# Side-chain substitutions in a nanobody designed against a Vibrio integrase

The chosen site on the target, a site-specific integrase from Vibrio, posed a problem of mixed chemistry. Its helices and connecting loop placed nonpolar side chains among amides, hydroxyls and charges of both signs. A binder had to cover the nonpolar patches while leaving the polar groups with partners or with access to water.

Target sequence (possibly a single domain of the protein): MTLLRQQLIDEMAVRRFSPKTHASYLRWVKELSTTYDLSPDLLTDQQISVYLRTLTTERSLSSSTCAQALNAILFFYRAVLNREF

Starting nanobody (VHH): QVQLQESGGGLVQAGGSLRLSCAASGRTDSISAMGWFRQAPGKEREFVATINSVGTKTYYTDSVKGRFTISRDNAKNTVYLQMNSLKPDDTAVYYCAAGVLPRRLYRSPEDYDYWGQGTQVTVSS

This is the structural model for those sequences.
Amino acid sequence: MTLLRQQLIDEMAVRRFSPKTHASYLRWVKELSTTYDLSPDLLTDQQISVYLRTLTTERSLSSSTCAQALNAILFFYRAVLNREF
Amino acid sequence: QVQLQESGGGLVQAGGSLRLSCAASGRTDSISAMGWFRQAPGKEREFVATINSVGTKTYYTDSVKGRFTISRDNAKNTVYLQMNSLKPDDTAVYYCAAGVLPRRLYRSPEDYDYWGQGTQVTVSS
């Protein structure tokens, strides 16, 4: 997690993301990892999909909050892990 | 949907061993944890053991620690419960369960989303 966290920070810095976006993306990726108690590189596409669905179905989060989670997680997998889901 | 099929139950003498298998099919890549539960006549279904999706973390109820081992073969989508040093108190129907929704511990029946039909284990004294 420490190496992947630093890689996420570096990719956001290169793109000049705002401090608010920086904090939000770090928080969402950490939450994904702690939800499954696994490093995010070990999660399957279906586990990521289930997590995203539970934000609505179990936690009743707003559409804007769920969009923030999706954007953070998509960015992480694409930019850090070179992975689509 | 996930389907689970247990096998390997039977009659064994106290001190003996059995290995239970649970074959998963369907959307098995959504599974976050697999577990074993057991239910003796007149009792509530009780937690026995759980293993995470990658097989790196396991947990056992106290009464089976050191005697039972949960393991998995991800290539076969199959989870095993090796039961050694069996006691009459281990007599029960053993259920395999699969957790898809994220949970903290996967130690209670409500943490699991799919269930097998169970396999009888009978330990004679």

All structures and outcomes described here were computed, and none was verified by experiment. Residues are numbered sequentially along each chain, not by an antibody convention.

In the starting model, binder D29 in CDR1 lay against target Q46 and formed a backbone hydrogen bond to T44, while binder S32 contacted target Y36 and hydrogen-bonded to Q47. In CDR2, V54 covered target L38, and K57 formed a salt bridge with target D37. In CDR3, V100 rested on target V50, and P102 on target T35, Y36 and T54. Each design made one substitution in the best design so far.

## 1. G99A

For variant G99A, predicted target affinity was higher than for the starting design. Neither glycine nor alanine at this CDR3 position maintained contact with the target, but the interface shifted elsewhere. Target Q47 lost its hydrogen bond to binder S32 and gained bonds to S53 and the I31 backbone, while binder D29 settled against target T44. Alanine restricts backbone motion and may have adjusted how the loops sat. G99A was carried forward.

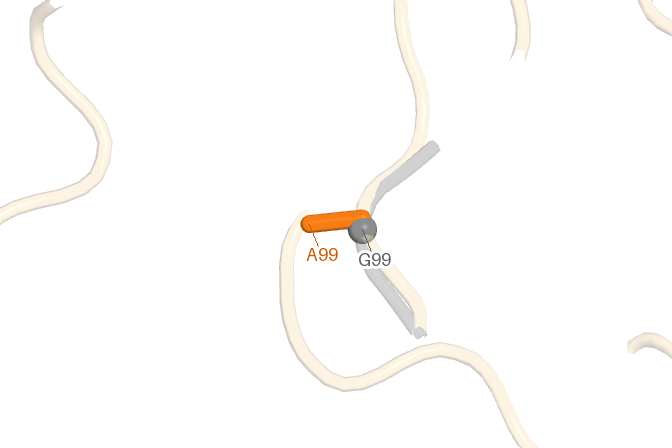
G99A, with no target residue near enough to draw; in the close-ups, the old side chain is gray, the new one orange and target residues blue. The close-ups each come from a single predicted structure, whose polar contacts are dashed; the text goes by what most predictions agree on, which may be fewer bonds.

## 2. S53N

Predicted affinity for the S53N variant fell sharply. Binder S53, in CDR2, had hydrogen-bonded to target Q47, whereas the variant could not be placed reliably on the target. Asparagine can also form hydrogen bonds, but its larger amide probably did not fit the same geometry.

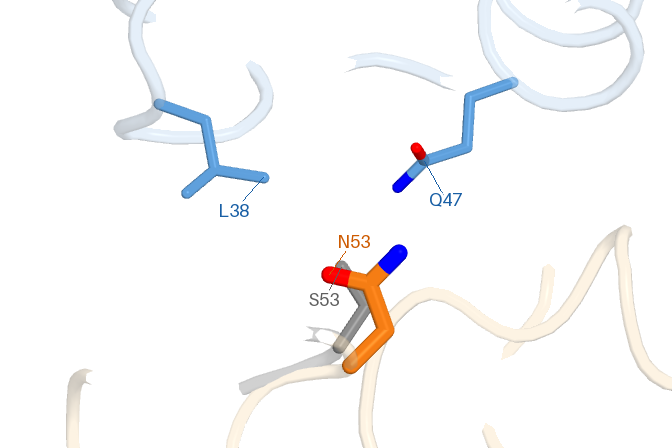
S53N with target L38 and Q47.

## 3. S53L

S53L was predicted to bind far more loosely than the best design so far, and no dependable binding arrangement emerged. Leucine might seem suited to the nearby target L38, but it removed the hydroxyl that partnered target Q47 and added bulk, either of which could explain the result.

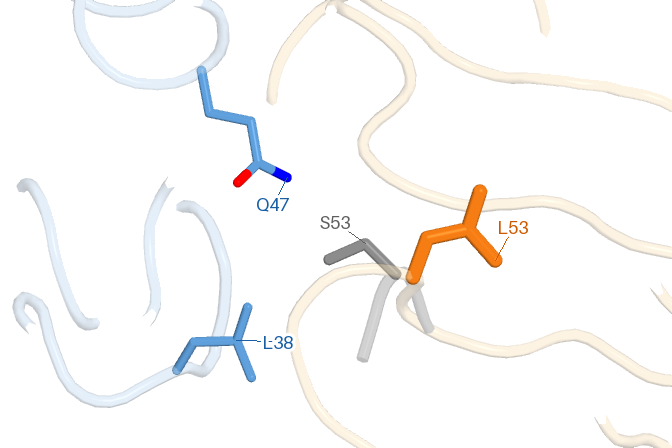
S53L with target L38 and Q47.

## 4. Y106G

Introduced into the best design so far, Y106G severely impaired predicted binding. This CDR3 tyrosine had no persistent contact with the target, yet the glycine variant's position was uncertain. Interface contacts did not explain the loss; the ring may have supported the loop's conformation.

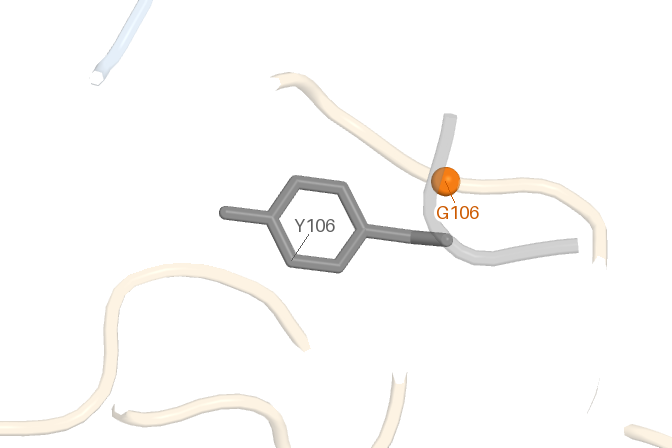
Y106G, with no target residue near enough to draw.

## 5. S30A

The binder bearing S30A was predicted to hold the target better than the best design so far. Serine at this CDR1 position had only grazed target Q46 and Q47; alanine kept those light contacts and also brushed V50. A methyl group plausibly suited this partly nonpolar spot better than a hydroxyl with no steady target partner. S30A was retained alongside G99A.

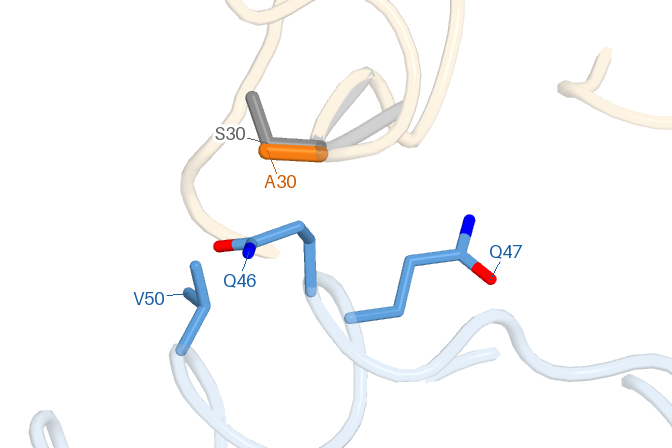
S30A with target Q46, Q47 and V50.

## 6. A30D

For variant A30D, computed affinity was far lower than for the best design so far. The light contacts of alanine with target Q46, Q47 and V50 gave way to an unresolved binding mode. A larger, charged group was probably costly to accommodate there, since a carboxylate shielded from water needs well-placed partners.

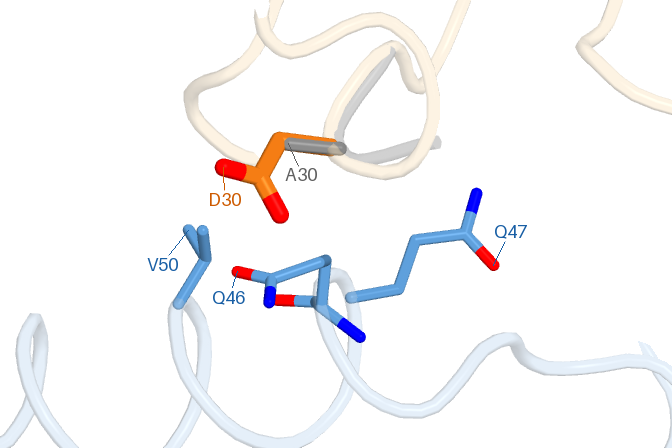
A30D, superimposed on the earlier design's pose, with target Q46, Q47 and V50.

## 7. P102L

Predicted affinity for the P102L variant dropped steeply. The CDR3 proline had rested against target T35 and Y36, and with leucine no credible complex was obtained. Nonpolar character alone seemed insufficient: proline also supplies a compact ring and constrains the backbone.

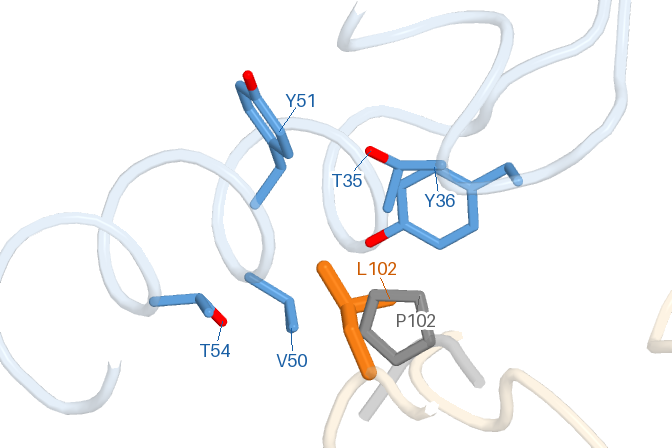
P102L with target T35, Y36, V50, Y51 and T54.

## 8. D29Y

D29Y was flagged as probably a much weaker binder than the best design so far. Aspartate in CDR1 had lain against target Q46, with a backbone hydrogen bond to T44, but the tyrosine variant found no well-defined placement. A bulky, rigid ring may have prevented the close approach that this bond required.

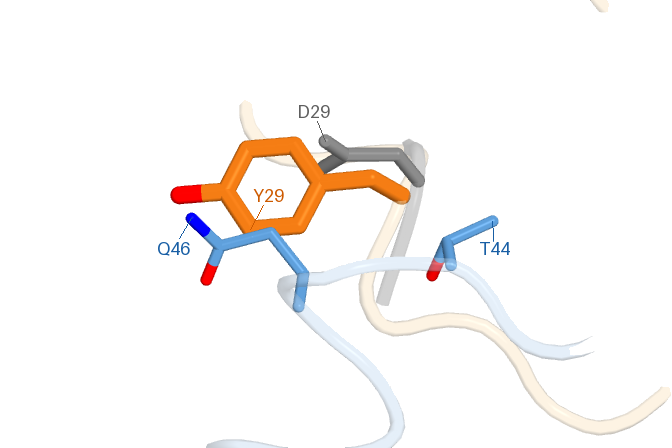
D29Y, superimposed on the earlier design's pose, with target T44 and Q46.

## 9. V100Y

Swapped into the best design so far, V100Y greatly weakened modelled binding. Tyrosine preserved this CDR3 position's contact with target V50 and added a hydrogen bond to target R53, so the contacts did not account for the loss. Accommodating the ring may have strained the surrounding fit by more than an exposed hydrogen bond could repay.

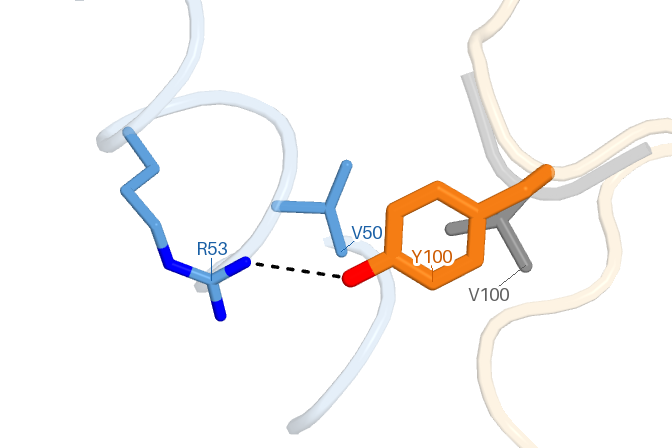
V100Y with target V50 and R53.

## 10. V54L

The binder bearing V54L was expected to hold the target less well than the best design so far. Valine in CDR2 had covered target L38, and leucine reached both L38 and L42. The wider nonpolar contact offered no explanation for the decline, although the longer side chain may have displaced neighbouring parts of the loop.

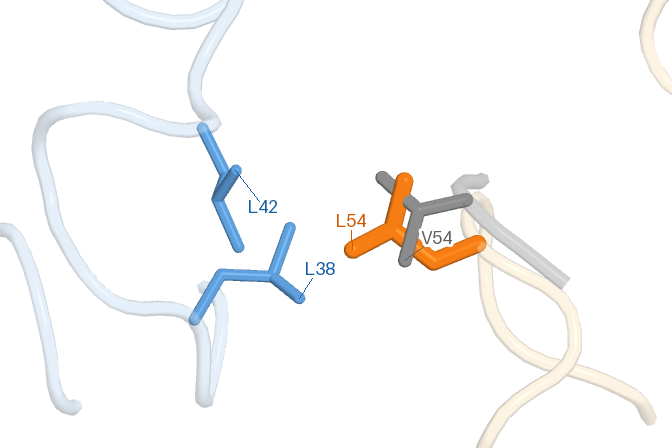
V54L with target L38 and L42.

## 11. A30T

For variant A30T, predicted affinity was much lower than for the best design so far. Alanine had lightly touched target Q46, Q47 and V50, whereas threonine pressed against Q46 alone. Together with the serine and aspartate results, this suggested that binder position 30 had little room for branching and gained nothing from a polar group.

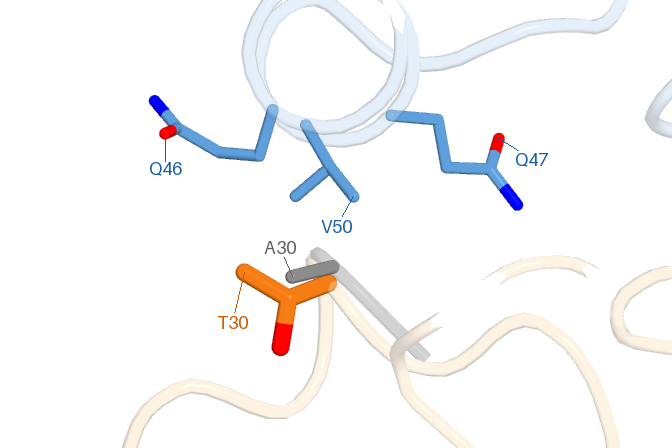
A30T with target Q46, Q47 and V50.

## 12. P102K

Predicted affinity for the P102K variant decreased greatly, and its placement on the target was unreliable. Lysine put a flexible, charged chain where proline had met target T35 and Y36. Since uncharged leucine had also fared poorly, loss of the proline's shape or rigidity was the simpler inference.

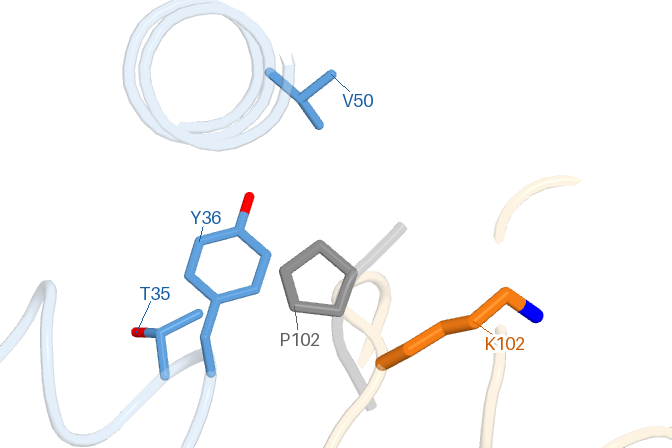
P102K with target T35, Y36 and V50.

## 13. S53V

S53V was predicted to be far looser than the best design so far, with no convincing bound model. Valine is shorter than leucine, but it branches close to the backbone and likewise could not replace the serine's hydrogen bond to target Q47.

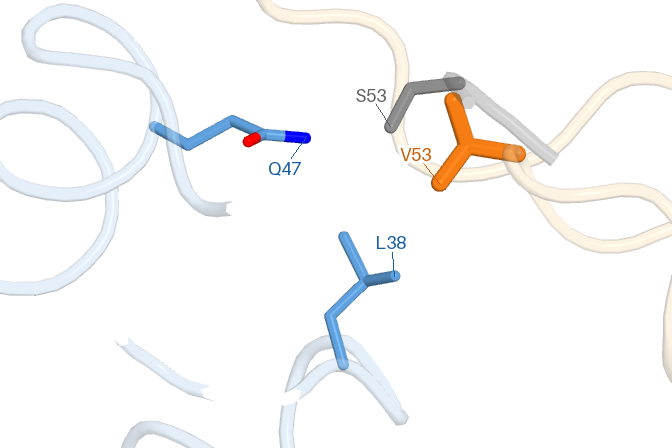
S53V with target L38 and Q47.

## 14. S53A

Placed in the best design so far, S53A strongly impaired predicted binding and left the binding mode undetermined. This substitution removed the hydroxyl without adding bulk. Crowding therefore could not explain every loss at binder position 53, and the hydrogen bond to target Q47 appeared important in itself.

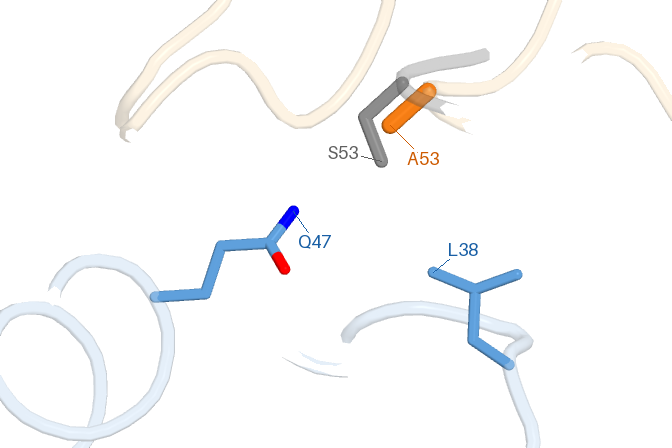
S53A with target L38 and Q47.

## 15. S53T

The binder bearing S53T was predicted to hold the target far less well than the best design so far. Threonine retained a hydroxyl, yet no trustworthy complex was found. Its extra methyl group may have crowded the site or turned the hydroxyl away from target Q47. The position thus seemed to need both the chemistry and the size of serine.

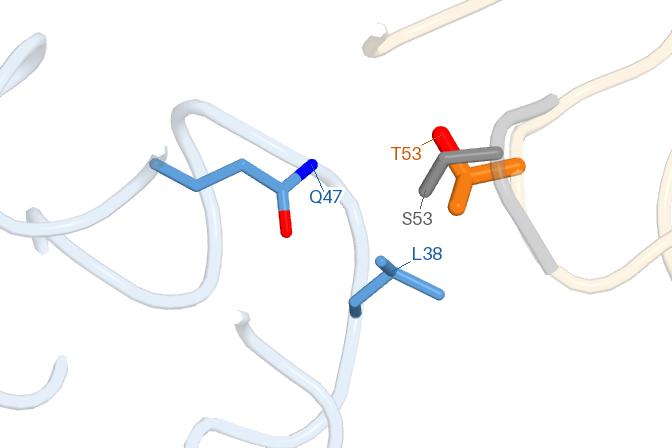
S53T with target L38 and Q47.

## 16. K57H

For variant K57H, computed affinity was far below that of the best design so far. The CDR2 lysine had formed a salt bridge with target D37, whereas the histidine variant had no clear bound position. Histidine is shorter and mostly uncharged at neutral pH, so it probably could not sustain that pairing.

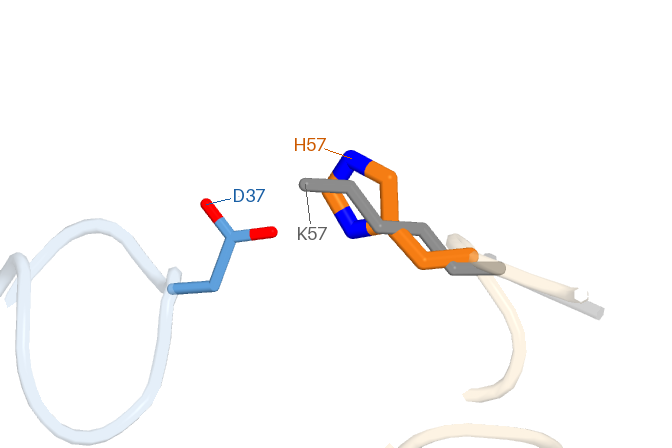
K57H with target D37.

## 17. L101F

Predicted affinity for the L101F variant went down substantially. Leucine in CDR3 had only skimmed target T54 and E58, while phenylalanine lay firmly against V50 and T54. The closer contact did not explain the outcome, though the ring may have disturbed the seating of binder V100 and P102 on either side.

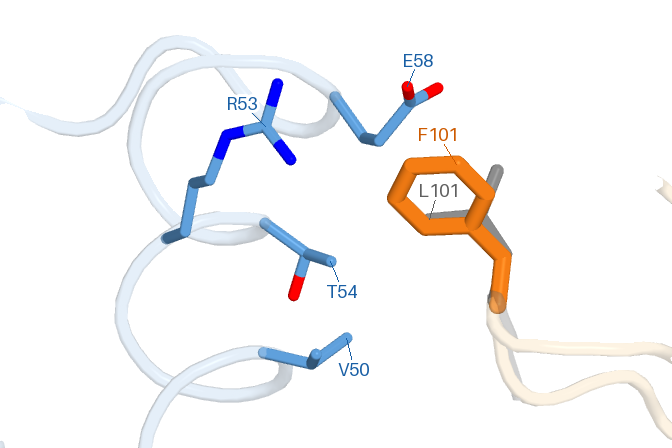
L101F with target V50, R53, T54 and E58.

## 18. D29Q

D29Q was flagged as probably a tighter binder than the best design so far. The position kept its backbone hydrogen bond to target T44 and its contact with Q46, and glutamine also lay against T44. New backbone hydrogen bonds linked both binder Q29 and A30 to target Q46. Removal of the charge was unlikely to be the whole explanation, because tyrosine was also neutral. A slender, flexible polar side chain may have let CDR1 settle closer. D29Q was kept.

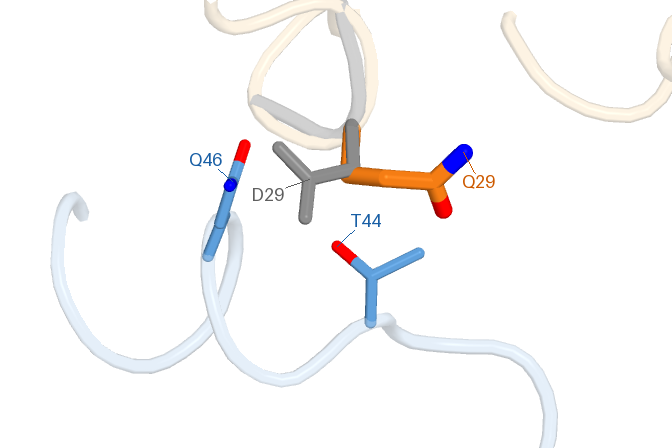
D29Q with target T44 and Q46.

## The final design

The best design overall combined G99A, S30A and D29Q. Its predicted binding was far better than that of the starting nanobody, and its interface was modelled with confidence.

Final sequence: QVQLQESGGGLVQAGGSLRLSCAASGRTQAISAMGWFRQAPGKEREFVATINSVGTKTYYTDSVKGRFTISRDNAKNTVYLQMNSLKPDDTAVYYCAAAVLPRRLYRSPEDYDYWGQGTQVTVSS

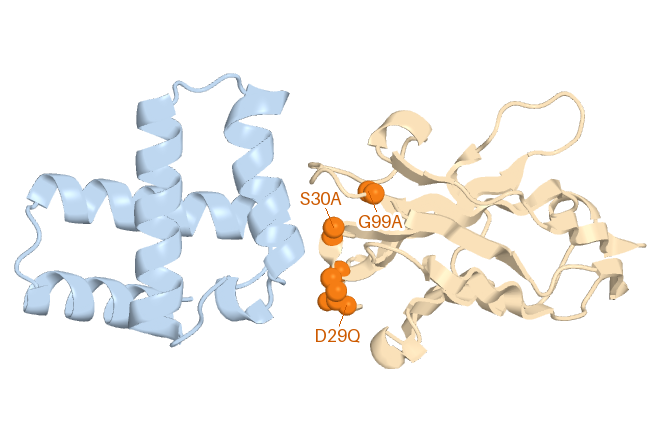
The final complex, with the target in pale blue, the binder in pale orange and side chains that differ from the start as orange spheres.

## What the predictions favor at this site

The predictions favored a binder that closely engaged the target's polar T44, Q46 and Q47, through backbone hydrogen bonds from binder residues 29 to 31 and the hydroxyl of S53. Position 29 did best with flexible, neutral glutamine, and position 30 with small, nonpolar alanine. At position 53, none of the tested alternatives could replace serine. Lysine at binder position 57 supplied the reach and positive charge to pair with target D37.

Compact side chains were preferred over the nonpolar patches: binder V54 on target L38, V100 on target V50, and P102 on target T35 and Y36. Binder S32 also lay against Y36, but was not varied. Nor was binder R27, which remained near the like-charged target R53. Without steady target contact, alanine at position 99 and tyrosine at position 106 were both favored over glycine, possibly because they shaped CDR3.

The models argued against aromatic rings at binder positions 29, 100 and 101, a longer side chain at 54, branching or negative charge at 30, and replacement of P102. Larger side chains repeatedly added contacts while lowering predicted affinity, so a close fit appeared to matter more here than covering additional surface.